# Swapping side chains on a minibinder for a tRNA methyltransferase

The target is a putative tRNA (cytidine(34)-2'-O)-methyltransferase from Bacillota.

Target sequence: MKHKNIIVLVNPDIPYNTGNIGRTCVIANAELHLVKPLGFSLDDKYIKRAGMDYWQDIELTVWESLDEFSKFLEEKVESNEYQAIYCTTKAKKNIGELKIDRPAIIILGSESAGLPEDWMALHPDRCYRIPMSEHYRSLNLSNSEAIVLYEVLRQQGYPELH

Starting minibinder: GNEELIELVRYMHDEYLPSEEFKSLSFEDKLKVARSFFEYIIKNAEGLSEIQMRFLKAAYRQLDDISAEDLYDYFLMSALSVEYILQ

Structure prediction before any mutation:
């Protein structure tokens, strides 16, 4: 596989969840992209105080806005280098319907608001949900990320992983 | 401004949460401390944007789903985020 999978967090609010996602990215050989605004500081002072020792091992890209990220995303999808997946509880399709035949860019929203609805509406074909019991509201962001990432990896045959 | 709140948040992060007084509390009492902290910040913080207020409310709500194993680290990291947004 030519490229690593990419996990993208749009406007993540809670640093604890972003930290857990970052660890999963390192373990799963995935890149992490963050789209500002963030709920925490990327200033070295705050990273050190948070005790995020693994942070330097993350292949990290930070986007100043959703618009800037969107330009990158559309270029990569239009070139067929990547396949885009929007994780949302509002999707009609579930992750069991995913068909992965190239590196994936997996996009998750904020803990407070999810992905912007107008933004998702431009590409409803990219939206997938994790099937859940009817009596529960949602999963923690880090759990959602791990579930979707490992479904993608399962279909790819766990490249470079043992 | 939020100077007194920032000092409170720094005290919580640097002194109270690492203390044996807090660490020896039951899970339920640790949760009460965490809920009271977020409630106080939400009530008293000045000049927060809509996005920053959404963060505080989301962080408060996630306490309903946090495990005893995760609560300490969750609270510590959340306090850093709160300090950041109060500035």
């Amino acid at each position: 596989m030519k490229h690593k999978n990419i996990i993208v967090l749009v406007n993540p609010d809670i640093p604890y969840n972003t930290g857990n996602i970052g660890r999963t990215c390192v373990i799963a050989n995935a890149e992490l992209h963050l789209v500002k605004p963030l709920g925490f500081s990327l200033d070295d002072k705050y990273i050190k105080r948070a005790g995020m020792d693994y942070w330097q091992d993350i292949e990290l890209t930070v986007w100043e806005s959703l618009d800037e990220f969107s330009k990158f995303l559309e270029e990569k999808v239009e070139s067929n280098e990547y396949q885009a997946i929007y994780c949302t509880t509002k999707a009609k399709k579930n992750i069991g319907e995913l068909k992965i035949d190239r590196p994936a860019i997996i996009i998750l929203g904020s803990e407070s608001a999810g992905l912007p609805e107008d933004w998702m509406a431009l590409h409803p074909d990219r939206c997938y949900r994790i099937p859940m019991s009817e009596h529960y509201r949602s999963l923690n962001l880090s759990n959602s990320e791990a579930i979707v990432l490992y479904e993608v990896l399962r279909q790819q045959g766990y490249p470079e992983l043992h | 401004g939020n100077e007194e709140l920032i000092e409170l948040v720094r005290y919580m992060h640097d002194e109270y949460l690492p203390s044996e007084e807090f660490k020896s509390l039951s899970f339920e009492d640790k949760l009460k401390v965490a809920r009271s902290f977020f409630e106080y910040i939400i009530k008293n913080a000045e000049g927060l944007s809509e996005i920053q207020m959404r963060f505080l409310k989301a962080a408060y709500r996630q306490l309903d789903d946090i495990s005893a194993e995760d609560l300490y680290d969750y609270f510590l990291m959340s306090a850093l985020s709160v300090e950041y947004i109060l500035q």

Nothing here has been tested at the bench: all structures and effects on binding are a model's predictions.

## What do F55N, A58K, M77W and Y84S do together?

Predicted binding is far weaker than at the start. In the starting binder's helix 4, F55 lies against target D13 and I14, and A58 against target E111 and S112. In helix 5, M77 nestles among target P15, Y16, A50 and M52, while Y84 meets target S41. After the swaps, the model cannot place the binder reliably. Lost aromatic packing or crowding by larger side chains could each be responsible.

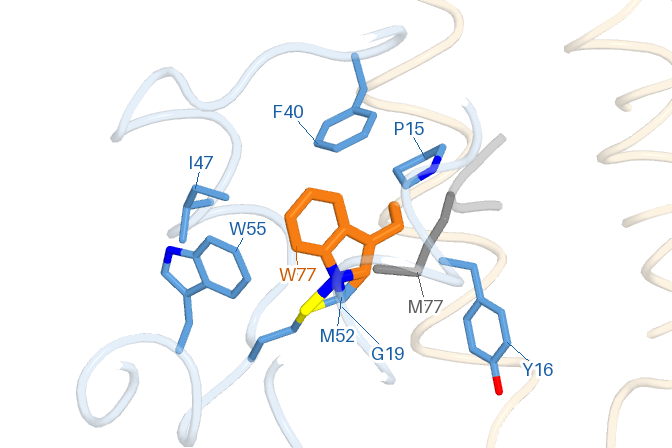
M77W near target P15, Y16 and M52, with the old side chain gray, the new one orange and target residues blue. The close-ups each come from a single predicted structure, whose polar contacts are dashed; some don't hold up in repeat predictions, and the text doesn't count them.

## How does the binder fare with F55E and L80G?

It scores far below the start, with no dependable bound arrangement. Glutamate brings a negative charge toward target D13, itself an acid. Glycine removes the helix 5 side chain that rests on target R49 and A50, and may loosen the helix too. Either could explain the drop.

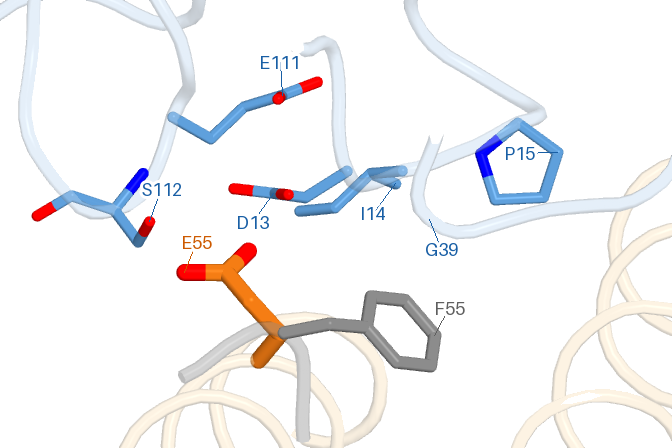
F55E beside target D13, I14 and P15.

## What about F55L alone?

This swap is predicted to weaken binding, so the start remains the best design so far. Leucine still touches target D13 but trades target I14 for G39, and binder H13 gains contact with target R49. The smaller side chain probably covers this patch less well than the ring.

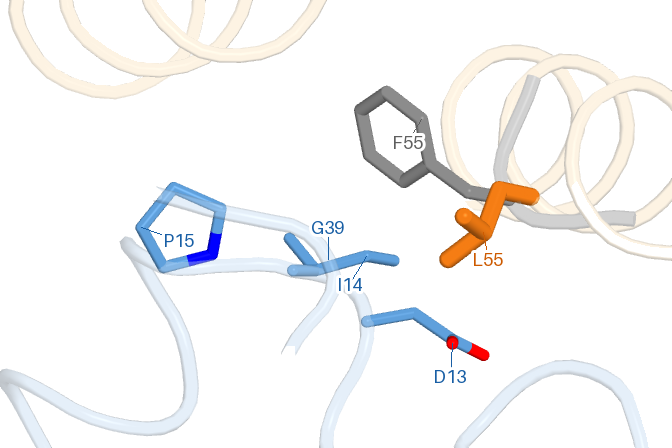
F55L among target D13, I14 and G39.

## Does Y84N change predicted binding?

Yes, predicted binding is stronger, and Y84N is carried forward. Where tyrosine only leans on target S41, asparagine hydrogen-bonds to it and also touches target Y46.

Contacts shift elsewhere too. Binder R54 gains a salt bridge to target D13 and a hydrogen bond to target S110, while binder D70 lets go of target Y16. The benefit may come from the local polar pairing or from this wider adjustment.

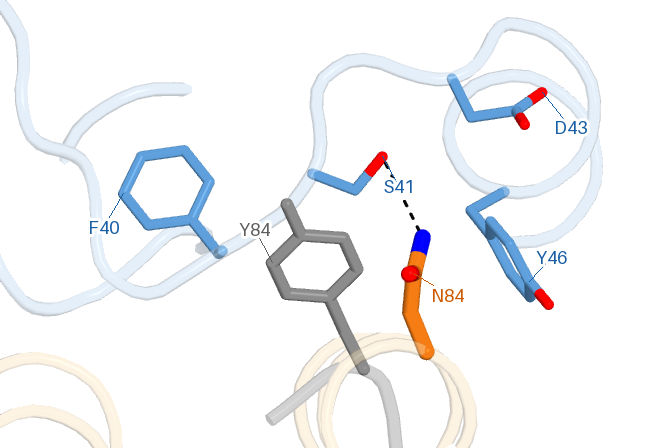
Y84N next to target S41 and Y46.

## What comes of I51Y, R54Y, D64K and D73M?

The design scores far below the best design so far and cannot be positioned with confidence. Before the swaps, helix 4 lays I51 along target P37, L38 and G39, and R54 bonds with target D13, S110 and S112. Binder D64 and D73 only graze the target. That makes the bulky tyrosines the likelier culprits, although neither is tested alone.

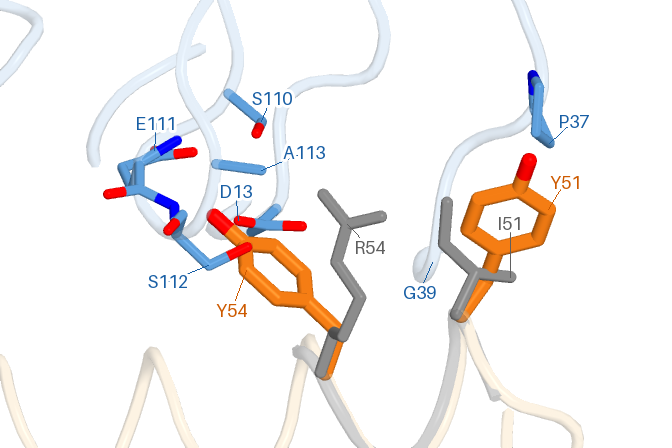
R54Y and I51Y laid onto the earlier design's pose, near target D13, P37 and S112.

## Where do E4K, F55R, L71I and N84Y take the design?

Together they are predicted to strengthen binding, and all four are kept. Like phenylalanine, R55 lies against target D13 and G39, but it adds a salt bridge to D13 and hydrogen bonds to the target backbone at P37 and L38. Arginine's long stem and charged tip seem well suited to this patch.

The restored Y84 gives up asparagine's hydrogen bond and spreads over target G39, F40 and S41. Binder A59 now touches target I14, while binder R54 loses its bridge to D13. Binder positions 4 and 71 make no lasting contact before or after. F55R is the most tempting explanation, but the gain belongs to the set.

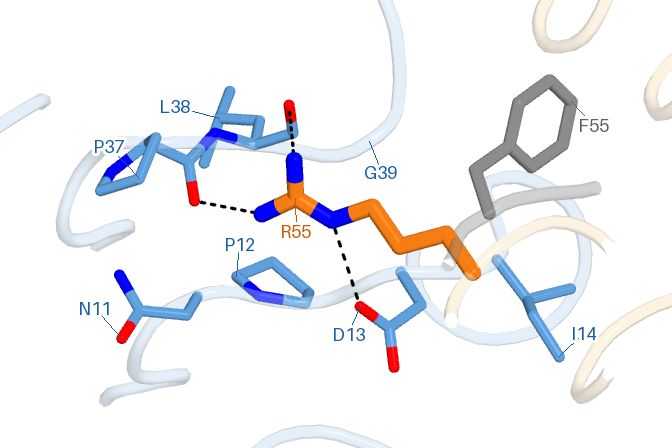
F55R with target D13, P37, L38 and G39.

## How do R54K and A59Y affect helix 4?

Predicted binding is much weaker than for the best design so far. Binder position 54 only brushes target S112 with either side chain. Y59 packs against target I14 and P15 and hydrogen-bonds to the target backbone at D13 and G39, but binder R55 and A58 lose their packing on target L38 and S112, respectively. The large ring may make its contacts at its neighbors' expense.

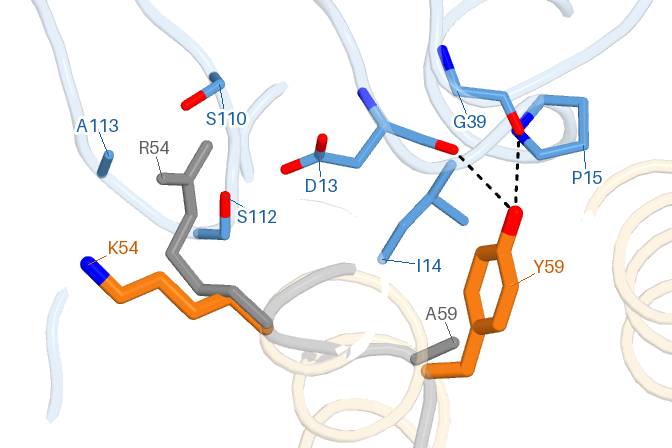
A59Y and R54K near target D13, I14, P15 and S112.

## Does D70T make a difference?

Hardly: it is predicted to be harmless but brings no gain, so D70 stays. This helix 5 aspartate hydrogen-bonds to target Y16 and packs against it, whereas threonine scarcely reaches it. That bond appears to be dispensable.

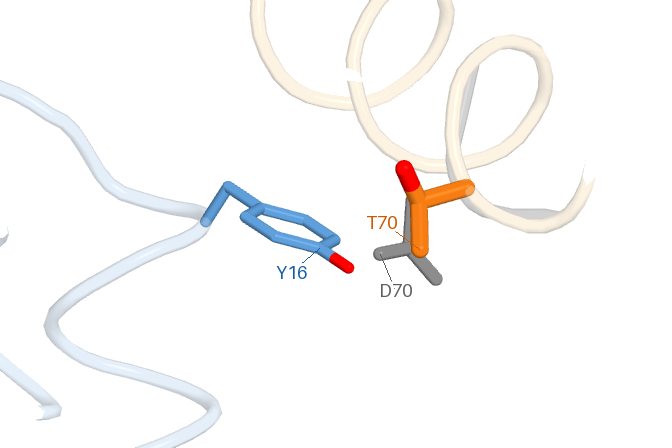
D70T beside target Y16.

## What happens with R54H and A59L?

The pair scores far below the best design so far. Histidine, like arginine, only skims target S112, and leucine meets target I14 as alanine does. Binder Y74, however, loses contact with I14. Crowding at position 59 is plausible, but such modest contact changes do not explain so large a fall.

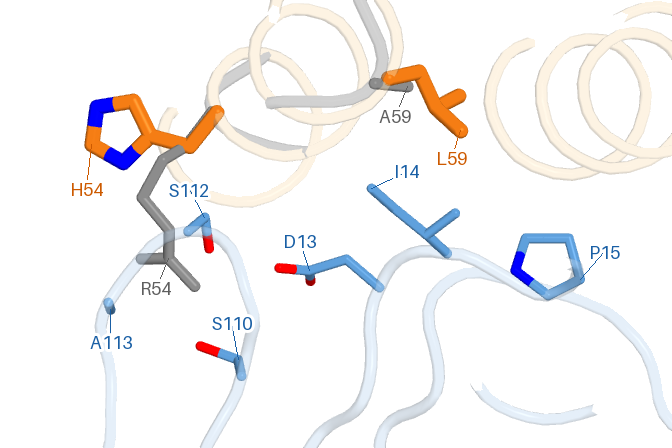
A59L and R54H facing target I14 and S112.

## What does R55L do?

It is predicted to be harmful. Leucine still rests on target D13 and G39, but cannot form the salt bridge to D13 or the hydrogen bonds to the target backbone at P37 and L38. As a lone swap, it suggests that arginine's polar tip contributes something that leucine's packing cannot replace.

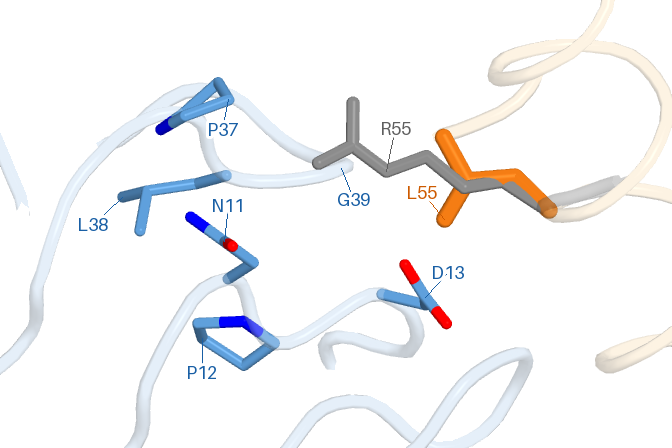
R55L amid target D13, P37, L38 and G39.

## How does helix 5 respond to E83F?

Predicted binding is far weaker, and the model finds no trustworthy placement for the binder. Glutamate forms a salt bridge with target R49, which phenylalanine cannot do. The lost charge may matter, or the large hydrophobic ring may fit poorly here; without a reliable structure, the cause stays open.

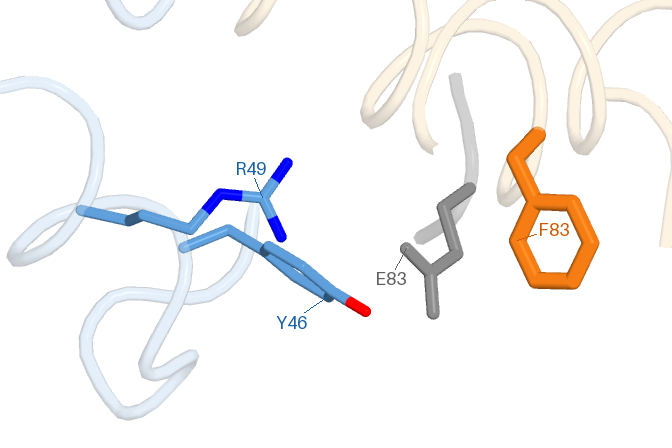
E83F near target Y46 and R49.

## And I66Y, in a loop?

This swap scores far below the best design so far. Isoleucine hardly reaches target Y16, while tyrosine packs against it. Meanwhile binder D70 loses its packing on Y16, binder R55 its packing on target L38, and binder E83 its bridge to target R49. The extra bulk may nudge the whole binder out of position.

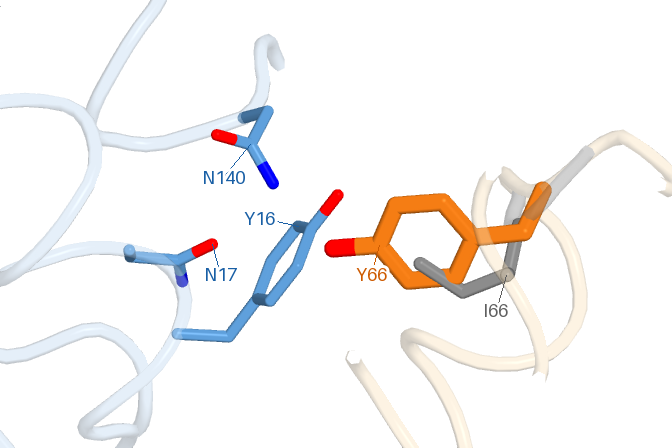
I66Y with target Y16, N17 and N140.

## What is the effect of R54K with M77Q?

The pair is predicted to weaken binding greatly. Glutamine hydrogen-bonds to the target backbone at Y16 and A50, but loses methionine's contact with target P15 and M52. A polar amide is probably a poor match for this largely hydrophobic pocket. Binder position 54 still just grazes target S112, though R54K may share the blame.

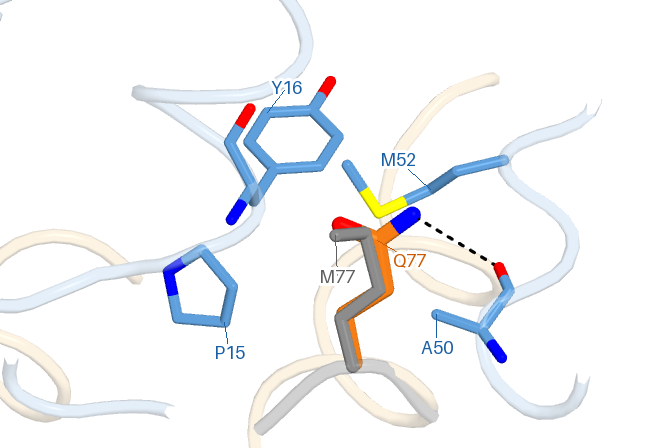
M77Q among target P15, Y16, A50 and M52.

## Do D70E and Y74W shift the prediction?

They score about level with the best design so far and are not kept. E70 preserves the hydrogen bond to target Y16, and W74 stays against Y16 while losing tyrosine's contact with target I14. This part of helix 5 seems to accept larger side chains of similar chemistry.

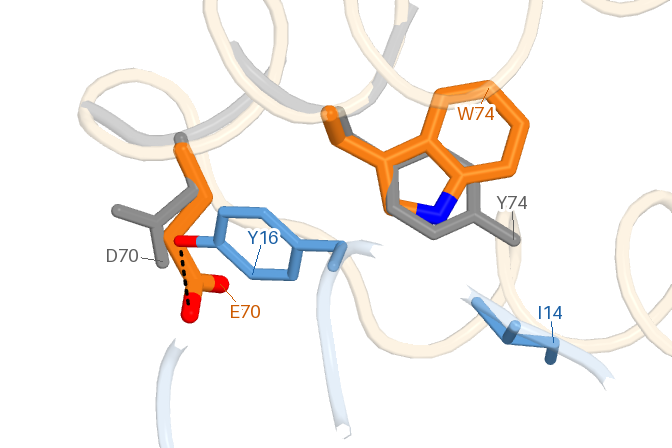
Y74W and D70E beside target I14 and Y16.

## How does R54K fare alongside A59E?

Predicted binding is much weaker. K54 remains at the fringe of target S112, and E59 still touches target I14. Binder D64 gains a salt bridge to target R137, but binder R55 stops packing on target L38 and binder S81 loses its hydrogen bond to the backbone of target G39. Glutamate may be too large here, or unwelcome near target D13, though its effect is not separated from that of R54K.

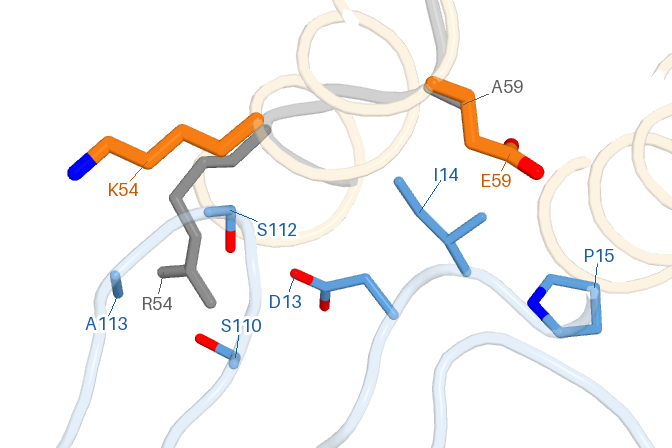
A59E and R54K near target D13, I14 and S112.

## What follows from D14L, R55Q, A59R and Y74F?

The design scores far below the best design so far. In helix 1, L14 loses aspartate's salt bridge to target R49, and binder E83 loses its own. Q55 hydrogen-bonds to target D13 but lacks arginine's charge and backbone bonds. R59 bonds to the target backbone at D13 and G39, yet both it and F74 give up packing on target I14. The new hydrogen bonds apparently cannot offset these combined losses.

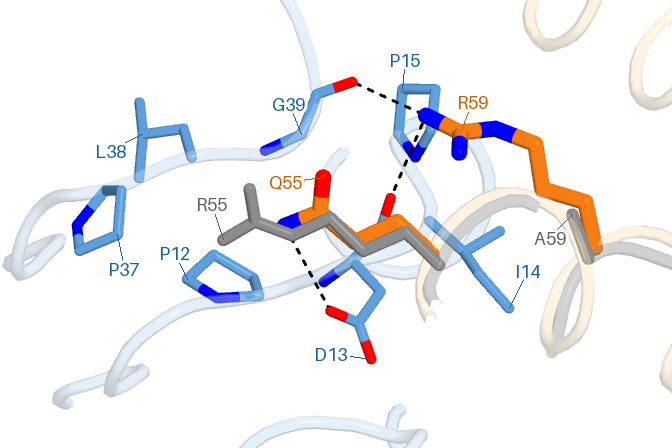
R55Q and A59R with target D13, I14, L38 and G39.

## What do L56I and L80F bring?

They are predicted to be helpful, and both are carried forward. Binder position 56, in helix 4, has no persistent target contact with either residue. F80 sits against target Y46, R49 and A50, just as leucine does, and its broad ring may cover them more fully, although neither swap is isolated. The gain comes even though binder H13's packing and E83's salt bridge with target R49 both disappear, so that bridge seems not to be essential.

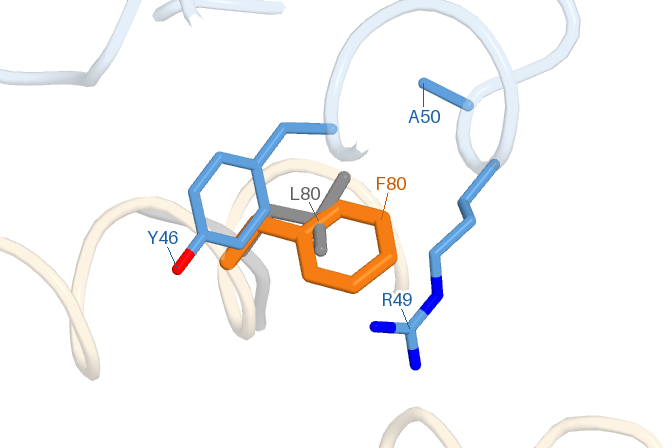
L80F against target Y46, R49 and A50.

## How do S81A and E83S play out?

They are predicted to weaken binding sharply. Alanine keeps serine's contact with target P15, but has no hydroxyl to bond with the backbone of target G39. Binder E83 by now only brushes target Y46, and serine there makes no stable contact. The missing hydrogen bond is the most visible explanation, but removing glutamate could also affect charge balance or helix stability.

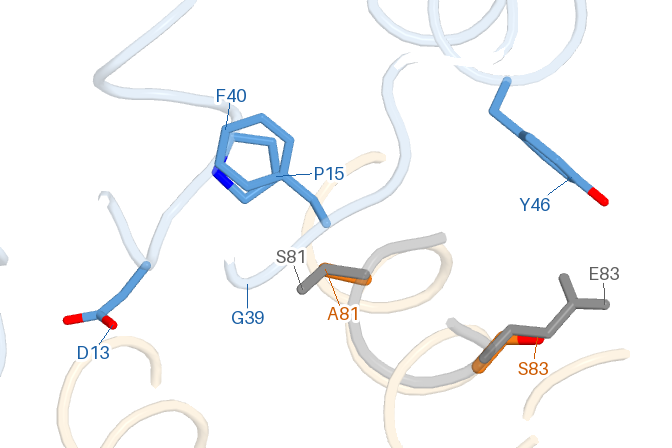
S81A and E83S near target P15, G39 and Y46.

## The best design: E4K, F55R, L56I, L71I and L80F

The best design overall is the one that adds L56I and L80F. It scores far above the start, and its interface is modelled with confidence. It carries five net swaps, since position 84 has returned to tyrosine.

Final sequence: GNEKLIELVRYMHDEYLPSEEFKSLSFEDKLKVARSFFEYIIKNAEGLSEIQMRRIKAAYRQLDDISAEDIYDYFLMSAFSVEYILQ

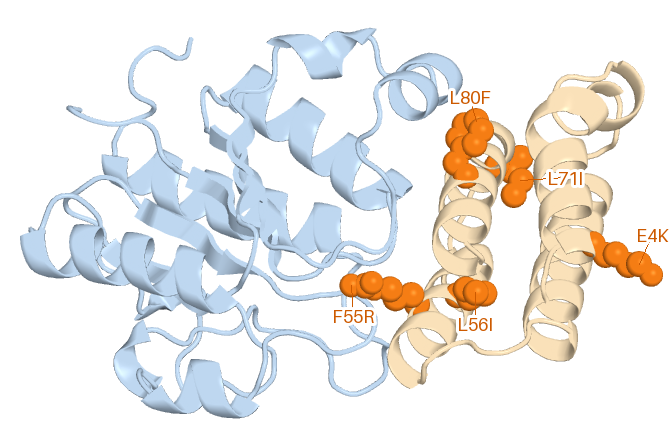
The whole final complex, with the target pale blue, the binder pale orange and side chains that differ from the start as orange spheres.

## What does this target want from a binder?

The predictions favor an interface carried by binder helices 4 and 5. On helix 4, they favor arginine at 55, pairing with target D13 and bonding to the nearby backbone; leucine scores below both arginine and phenylalanine there. Keeping R54 by target S112 and a small A59 against target I14 looks safest, though neither is ever changed alone. Binder Q62 and D65 add polar contacts whose worth is untested.

On helix 5, the favored pattern is a flexible, hydrophobic M77 among target P15, Y16 and M52, an aromatic F80 over target Y46, R49 and A50, and the S81 hydroxyl bonded to target G39. These preferences are inferred from combined swaps, as is the value of helix 1's acidic D14 opposite target R49. Binder positions 70 and 74 are more forgiving, and both tyrosine and asparagine at 84 appear in improved designs.

The predictions argue against aromatic bulk at binder positions 66 and 83 and, less directly, against enlarging 59 or making 77 polar. Several low-scoring designs gain a contact while losing established ones, so a swap is best judged across the whole interface.